# Side-chain replacements in a nanobody against a DUF190 domain-containing protein

The site on this DUF190 domain-containing protein posed a mixed chemical problem. Its largely helical surface placed arginines and acidic residues beside glycines, alanines and a phenylalanine, so a binder had to cover nonpolar patches while accommodating charges that are costly to remove from water. All structures and binding effects described here were predicted by computation, and none was measured in a laboratory.

Target sequence: MSMPPPTGVLRLYFAAGSRARPSRFWHRLGAPALAHHLLRAARRSGIAQAILLHVDSGYLAGQARLFHHHPELADLRHPQCLELIDDQARLRGFLEAHRDELRDVRAVLLCRCEIR

Starting nanobody: EVQLLESGGGEVQPGGSLRLSCAASGFTFSVIAMSWYRQAPGKQREWVSHIFENGVTVYAESVKGRFTISRDNAKNTLYLQMSSLRAEDTAVYYCARIHEPGGTVTTVWGQGTLVTVKP

In silico complex, binder last:
């Protein structure tokens, strides 16, 4: 009996103001928000599930203070988390395929043996 | 209309090789990740291999080291080179596109091509 492929969860943490690294083409149009860019990249890459999680409060590594969500003020330093769910092999491939875009992103791959 | 057409299946002896092809049309092939799946008689369809739009490849453990996925964006064609074939590789092999840009998530399947590894 073959085992089902192990499922993983990849969490990508970055600041709300993060931008995709521009190509030469993007320099003339401005860089897109990293969250939006990575969502589109996940879809294009065939990742089964990608969800941008709203962070109510927190801080990223190296930030000097705690940030809280404010409905009327956007803080570009506010933490965001993009969560991808797929086979572990595909998530590792996603990290490799997008390595340059993820240089300033904290990526955490949660690996589990079985999900019911 | 999106179409995927697999070919290259057939009968082969254990230890033999086959190359499967998947001709794609109706979408911009070069910007989309592609997969191979297979389904043996009486079993669920299982993932075999995946290739990202930039050429990064990943494989199910059962085929790693024996199968190679590749793509030719100029010909809109996905390939699966199978080597060291075993009886348990007998299955209908399917080409798949997992997501459509800008639309709902919808997997598109080809019709499949039969690979039979004879004892």
């Amino acid at each position: 009996m073959s085992m089902p492929p192990p499922t993983g969860v990849l969490r990508l943490y970055f600041a709300a103001g993060s931008r995709a690294r521009p190509s030469r083409f993007w320099h003339r149009l401005g860089a897109p928000a990293l969250a939006h860019h990575l969502l589109r990249a996940a879809r294009r890459s065939g990742i089964a599930q990608a969800i941008l999680l709203h962070v109510d409060s927190g801080y990223l590594a190296g930030q000097a203070r705690l940030f809280h969500h404010h409905p009327e003020l956007a803080d570009l330093r506010h933490p965001q988390c993009l969560e991808l769910i797929d086979d572990q092999a595909r998530l590792r491939g996603f990290l490799e395929a997008h390595r340059d875009e993820l240089r300033d992103v904290r990526a955490v791959l949660l690996c589990r043996c079985e999900i019911r | 209309e999106v179409q995927l057409l697999e070919s290259g299946g057939g009968e082969v002896q254990p230890g033999g090789s086959l190359r499967l092809s998947c001709a794609a049309s109706g979408f911009t092939f070069s910007v989309i990740a592609m997969s191979w799946y297979r389904q043996a008689p009486g079993k669920q369809r299982e993932w075999v291999s995946h290739i990202f739009e930039n050429g990064v490849t990943v494989y199910a453990e059962s085929v790693k080291g024996r199968f190679t996925i590749s793509r030719d964006n100029a010909k809109n064609t996905l390939y699966l080179q199978m080597s060291s074939l075993r009886a348990e590789d007998t299955a209908v092999y399917y080409c798949a596109r997992i997501h459509e840009p800008g639309g709902t998530v919808t997997t598109v399947w080809g019709q499949g091509t039969l690979v039979t590894v004879k004892p």

Residues are numbered sequentially along each chain, without an antibody numbering scheme. At the start, the binder's CDR1 and CDR3 loops met the target between Arg43 and Ile47. CDR2 spanned target Ser45 and the helix carrying Arg90 and Ala97, while framework Trp47 lay against target Ala89 and Arg90. Each trial was built on, and compared with, the best design so far, called the current lead.

## Trial 1: Phe29 to Asp and Ala33 to Pro

Changing Phe29 to Asp and Ala33 to Pro in CDR1 improved predicted binding, and both replacements were kept. Position 29 had no stable target contact before or after. Ala33 had touched target Ser45 and made a backbone hydrogen bond with Arg44, whereas proline, which lacks an amide hydrogen, simply rested against both.

Binder Trp47 gained contact with target Asp87, binder Ile98 shifted from Gly46 to Arg44, and binder His50 traded its hydrogen bond to the Ser45 backbone for packing. Proline may have stiffened the loop, but neither replacement could be credited alone.

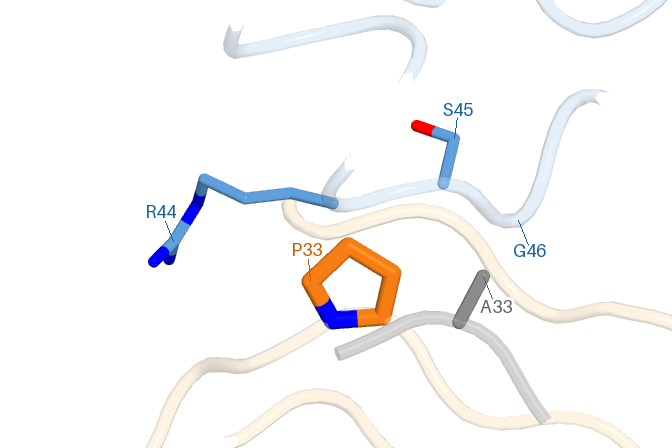
Ala33 to Pro is shown with the old side chain gray, the new one orange, and target Arg44, Ser45 and Gly46 blue. Throughout, dashed lines are the polar contacts of just the one model drawn; the text goes by what most predictions agree on, which may be fewer bonds.

## Trial 2: Val56 to Lys

Val56 to Lys, in CDR2, ranked lower and was dropped. Valine had covered target Glu96 and Ala97. Lysine touched only Glu96 and formed no salt bridge, although binder His50 regained its bond to the target Ser45 backbone. A branched nonpolar side chain probably suited this helix surface better than a flexible, charged one.

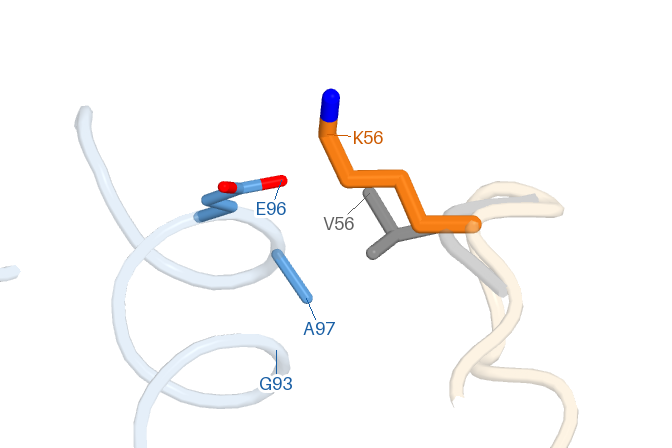
Val56 to Lys is shown beside target Gly93, Glu96 and Ala97.

## Trial 3: Ile98 to Tyr

With Ile98 to Tyr in CDR3, the design ranked higher and became the current lead. Both side chains lay against target Arg44, so no new partner explained the gain. An aromatic ring may have offered a better surface for arginine's flat, positively charged end.

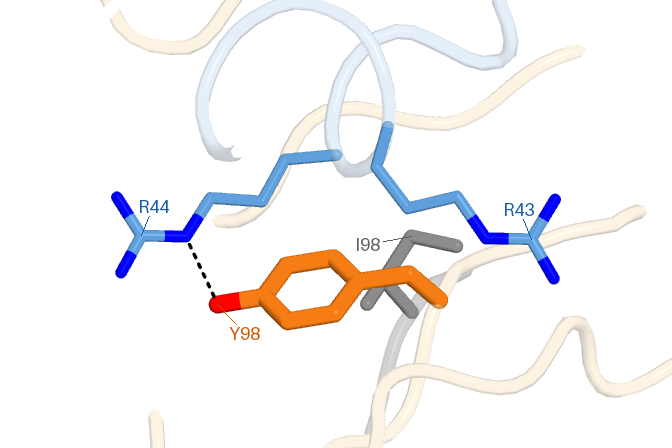
Ile98 to Tyr is shown with target Arg43 and Arg44.

## Trial 4: Ser35 to Ile

Ser35 to Ile, in CDR1, reduced predicted binding, so serine stayed. Its hydroxyl had hydrogen-bonded to target Arg90, whereas isoleucine only grazed Arg90 and Ser45. Binder Tyr37 also lost its bond to Arg90, while binder His50 gained one and Val56 reached target Gly93. The added bulk probably disturbed the polar groups around the arginine.

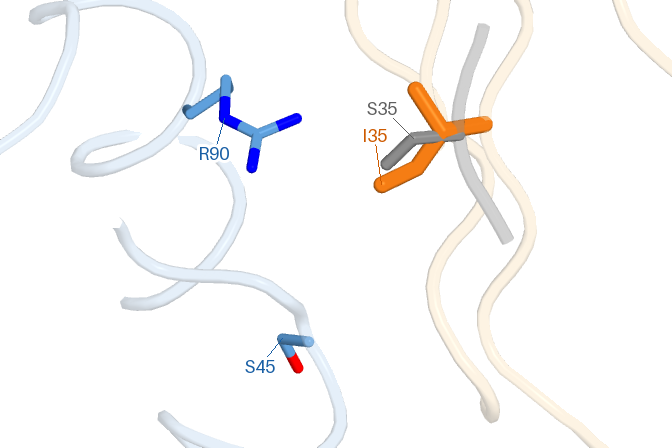
Ser35 to Ile appears near target Ser45 and Arg90.

## Trial 5: Val56 to Ile

Predicted binding was essentially unchanged by Val56 to Ile, and valine was retained. In this comparison valine touched target Glu96, while isoleucine also reached Ala97. The extra carbon apparently fitted without adding much.

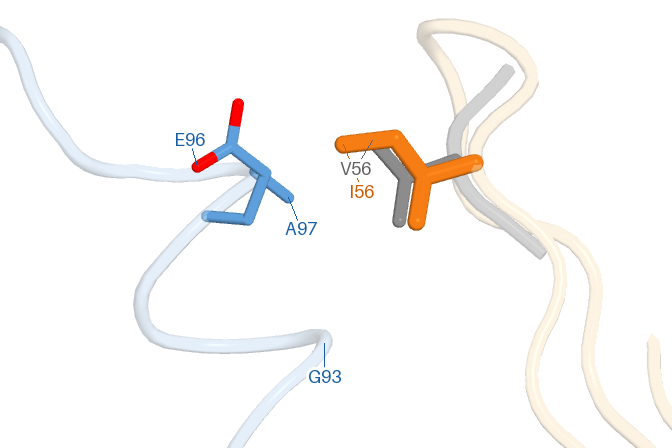
Val56 to Ile is drawn with target Gly93, Glu96 and Ala97.

## Trial 6: Pro33 to Leu and Phe52 to Ile

The combination of Pro33 to Leu and Phe52 to Ile ranked far lower and was discarded. Pro33 had rested on target Arg44, and Phe52 in CDR2 had covered target Ser45, Gly93, Phe94 and Ala97. The variant could not be placed reliably on the target, leaving its contacts unknown. Loss of either the rigid proline or the broad ring could have contributed.

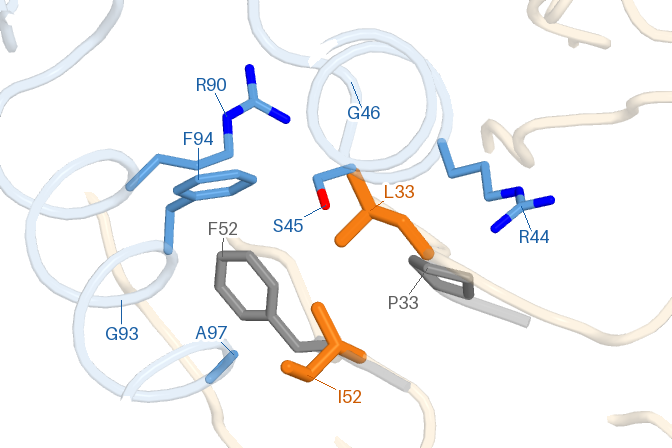
Pro33 to Leu and Phe52 to Ile are overlaid on the earlier design's pose, near target Arg44, Ser45, Gly93, Phe94 and Ala97.

## Trial 7: Pro33 to Asp

Pro33 to Asp ranked about level with the current lead and was not adopted. Aspartate lay against target Arg44 as proline had, without a salt bridge. Binder Val31 and Val105 gained contact with that arginine, while binder Ser35 lost its bond to target Arg90. These changes may have offset one another.

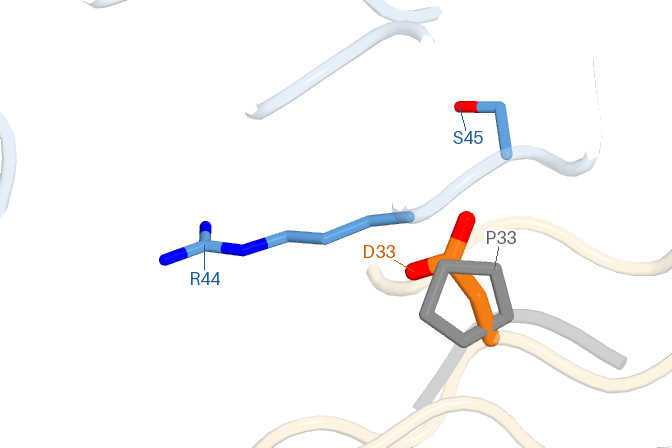
Pro33 to Asp is shown beside target Arg44 and Ser45.

## Trial 8: Val58 to Trp

Val58 to Trp, in CDR2, greatly reduced predicted binding and was rejected. Valine had sat against target Ala89 and Arg90, and no dependable arrangement emerged with tryptophan. Its double ring was probably too large for the space beside the helix.

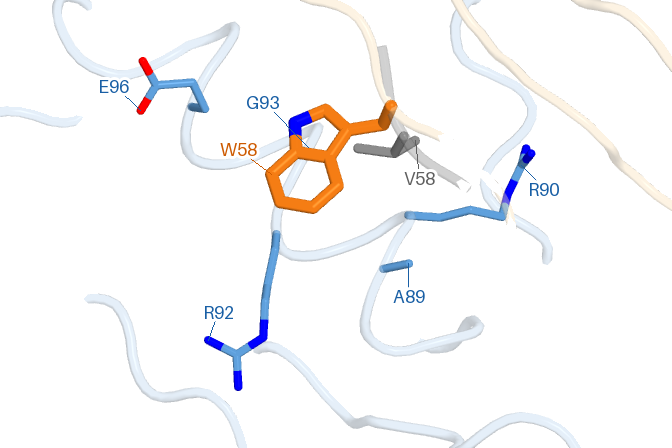
Val58 to Trp appears with target Ala89, Arg90, Arg92, Gly93 and Glu96.

## Trial 9: Pro33 to Ala and Tyr98 to Ile

Reverting Pro33 to Ala and Tyr98 to Ile gave a design that ranked lower, so proline and tyrosine remained. Both positions left target Arg44, with alanine meeting Ser45 and isoleucine meeting Gly46. Binder Ser35 lost its bond to target Arg90, and binder Val56 gained contact with Gly93. The result agreed with tyrosine's benefit in trial 3 but did not isolate a role for proline.

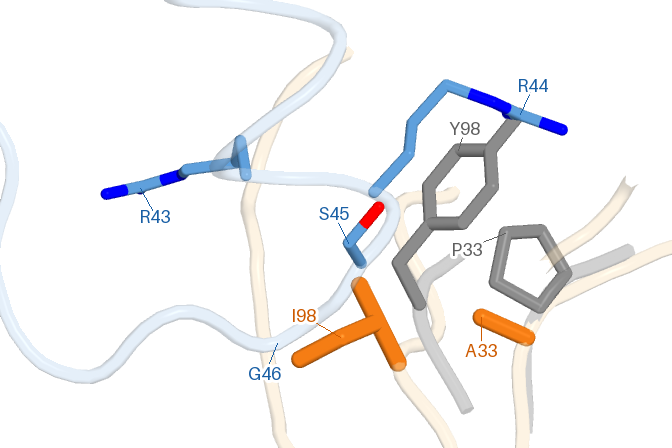
Pro33 to Ala and Tyr98 to Ile are shown along target Arg43, Arg44, Ser45 and Gly46.

## Trial 10: Pro33 to Leu and Asn54 to Leu

Predicted binding was sharply reduced by Pro33 to Leu together with Asn54 to Leu, and neither was kept. Pro33 had contacted target Arg44, while Asn54 in CDR2 had touched target Ala97 and hydrogen-bonded to its backbone. The variant's position on the target was uncertain. A leucine side chain cannot make that bond, but Leu33 had also been present in trial 6, so the cause remained unresolved.

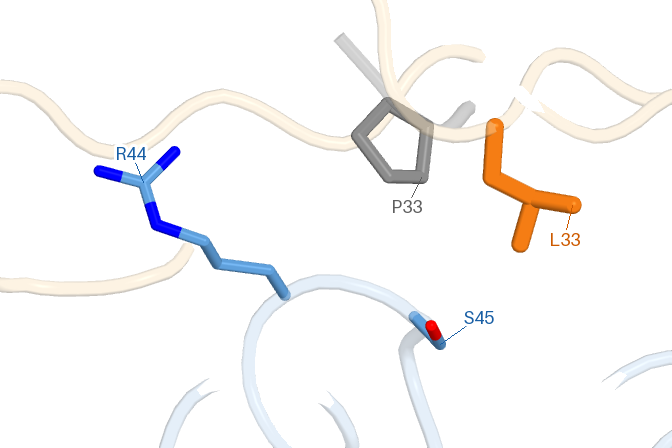
Pro33 to Leu is drawn beside target Arg44 and Ser45.

## Trial 11: Glu100 to Trp

Glu100 to Trp, in CDR3, ranked far lower and was set aside. Glutamate had formed salt bridges with target Arg40 and Arg44. Tryptophan merely leaned on Arg44, and binder His50 lost contact with target Arg90. Aromatic packing was apparently a poor substitute for charge pairing here.

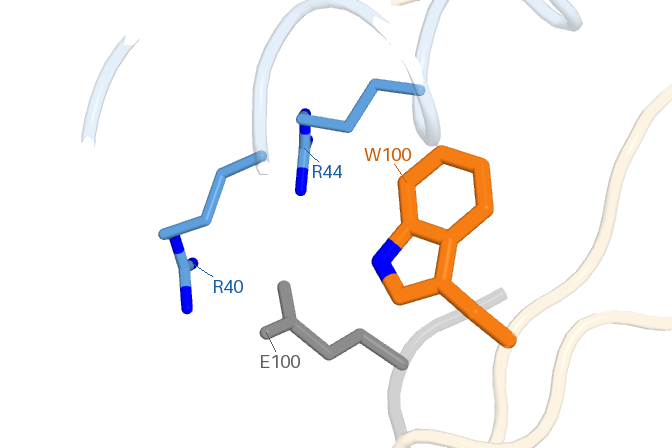
Glu100 to Trp is shown with target Arg40 and Arg44.

## Trial 12: His50 to Asn

His50 to Asn, in CDR2, improved predicted binding and entered the current lead. Histidine had rested against target Ser45 and Arg90. Asparagine kept the Arg90 contact and hydrogen-bonded to both Arg90 and the Ser45 backbone. Its compact amide, which can donate and accept hydrogen bonds, thus linked the two sides of the site. This probably outweighed the loss of binder Ser35's bond and binder Val58's contact with Arg90.

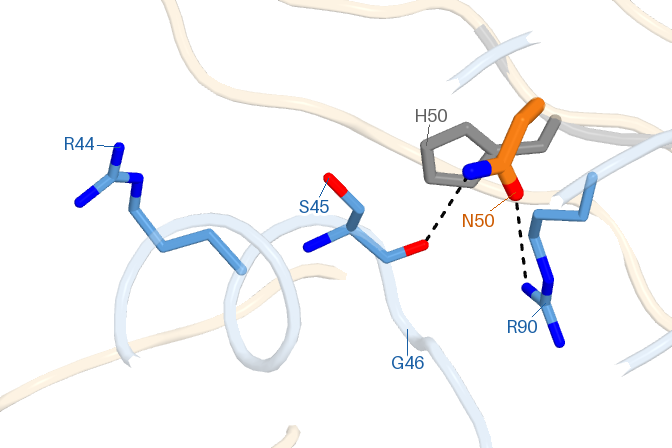
His50 to Asn appears among target Arg44, Ser45, Gly46 and Arg90.

## Trial 13: Val56 to Ile

Repeated on the lead containing Asn50, Val56 to Ile again left predicted binding about the same, and valine stayed. Both residues touched target Glu96 and Ala97, consistent with the two being interchangeable here.

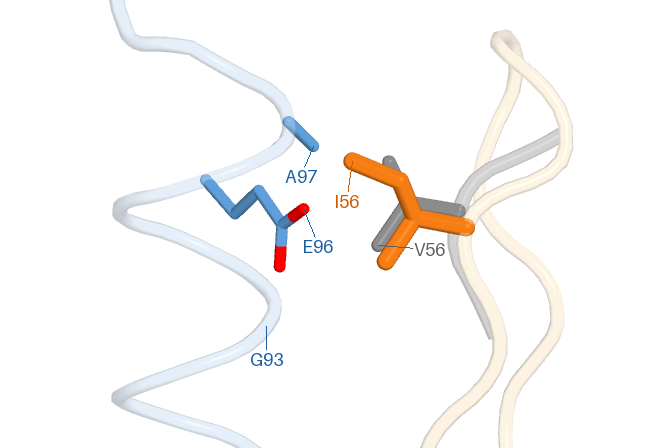
Val56 to Ile is shown near target Gly93, Glu96 and Ala97.

## Trial 14: Phe52 to Ile

On its own, Phe52 to Ile ranked far lower and was rejected. The ring had spanned target Ser45, Gly93, Phe94 and Ala97, and with isoleucine the complex could not be modelled with confidence. Glycine and alanine leave a shallow patch on a helix, which a flat ring probably covered better than a branched chain. This replacement alone could have accounted for the outcome of trial 6.

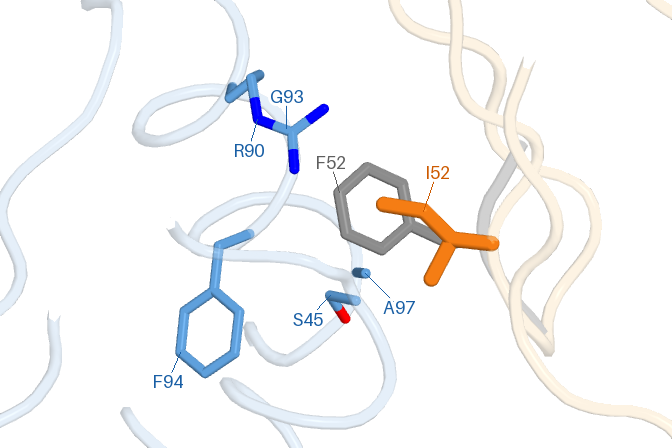
Phe52 to Ile is drawn with target Ser45, Gly93, Phe94 and Ala97.

## Trial 15: Ser35 to Asn

Predicted binding was reduced by Ser35 to Asn, which was not carried forward. Serine by now only brushed target Ser45 and Arg90, whereas asparagine hydrogen-bonded to Arg90 and the Ser45 backbone. However, binder Asn50 lost its own bond to that backbone and its packing against Arg90, and binder Val58 moved from target Ala89 to Gly93. The two asparagines appeared to compete for the same partners.

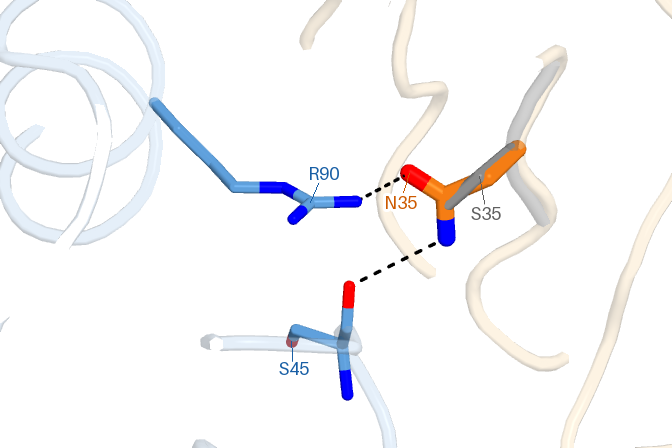
Ser35 to Asn is shown beside target Ser45 and Arg90.

## Trial 16: Glu100 to Phe

With Glu100 to Phe, the design ranked far lower, and glutamate was retained. The replacement removed the charge that had formed a salt bridge with target Arg40, and no reliable placement was found. Together with trial 11, this suggested a need for negative charge, a poor fit for large rings, or both.

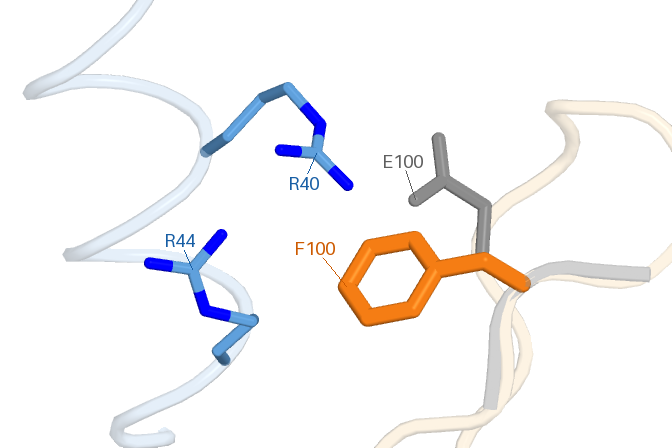
Glu100 to Phe is superimposed on the earlier design's pose, beside target Arg40 and Arg44.

## Trial 17: Ser35 to Asp and Phe52 to Tyr

Pairing Ser35 to Asp with Phe52 to Tyr greatly reduced predicted binding, and the current lead stood. Aspartate formed a salt bridge with target Arg90, which serine had scarcely reached. Tyrosine kept the contacts with target Ser45, Gly93 and Ala97 but exchanged Phe94 for His98.

Binder Asn50 lost its hydrogen bonds to target Ser45 and Arg90, binder Trp47 left Asp87, and binder Val58 gained Gly93. Disruption around Asn50 may have outweighed the new salt bridge, although the effects of the two replacements could not be separated.

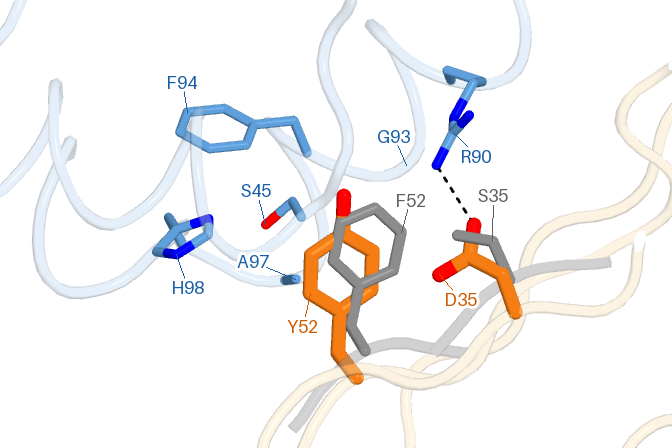
Ser35 to Asp and Phe52 to Tyr appear with target Ser45, Arg90, Phe94, Ala97 and His98.

## The final design

The best design came from trial 12 and carried Phe29 to Asp, Ala33 to Pro, His50 to Asn and Ile98 to Tyr. It ranked far higher than the starting nanobody, and its interface was predicted with moderate confidence.

Final sequence: EVQLLESGGGEVQPGGSLRLSCAASGFTDSVIPMSWYRQAPGKQREWVSNIFENGVTVYAESVKGRFTISRDNAKNTLYLQMSSLRAEDTAVYYCARYHEPGGTVTTVWGQGTLVTVKP

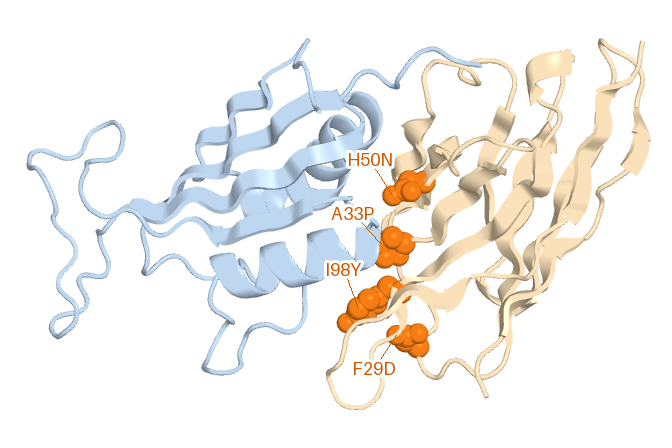
The whole final complex is shown with the target pale blue, the binder pale orange, and side chains that differ from the start as orange spheres.

## What this target wants from a binder

The predictions favored different partners for different target arginines: an acid at binder position 100 for Arg40, a tyrosine ring at 98 for Arg43 and Arg44, and a small amide at 50 linking Arg90 to the Ser45 backbone. Proline and aspartate served about equally at 33. Framework Tyr37 and Trp47 also engaged target Arg90 but were never varied.

Along the helix bearing target Gly93 and Ala97, the predictions favored phenylalanine at binder position 52, flanked by valine or isoleucine at 56 and valine at 58. Binder Asn54 bonded to the Ala97 backbone, though its contribution was not tested alone.

The replacements to avoid, according to the predictions, were isoleucine at 52, tryptophan at 58, aromatic residues at 100 and, less severely, lysine at 56. Leucine at 33 or 54 and tyrosine at 52 remained suspect, having appeared only in pairs that ranked far lower. Position 35 was best left as a small serine, since every variant with a larger residue there ranked lower and cost a neighboring binder residue a hydrogen bond to the target.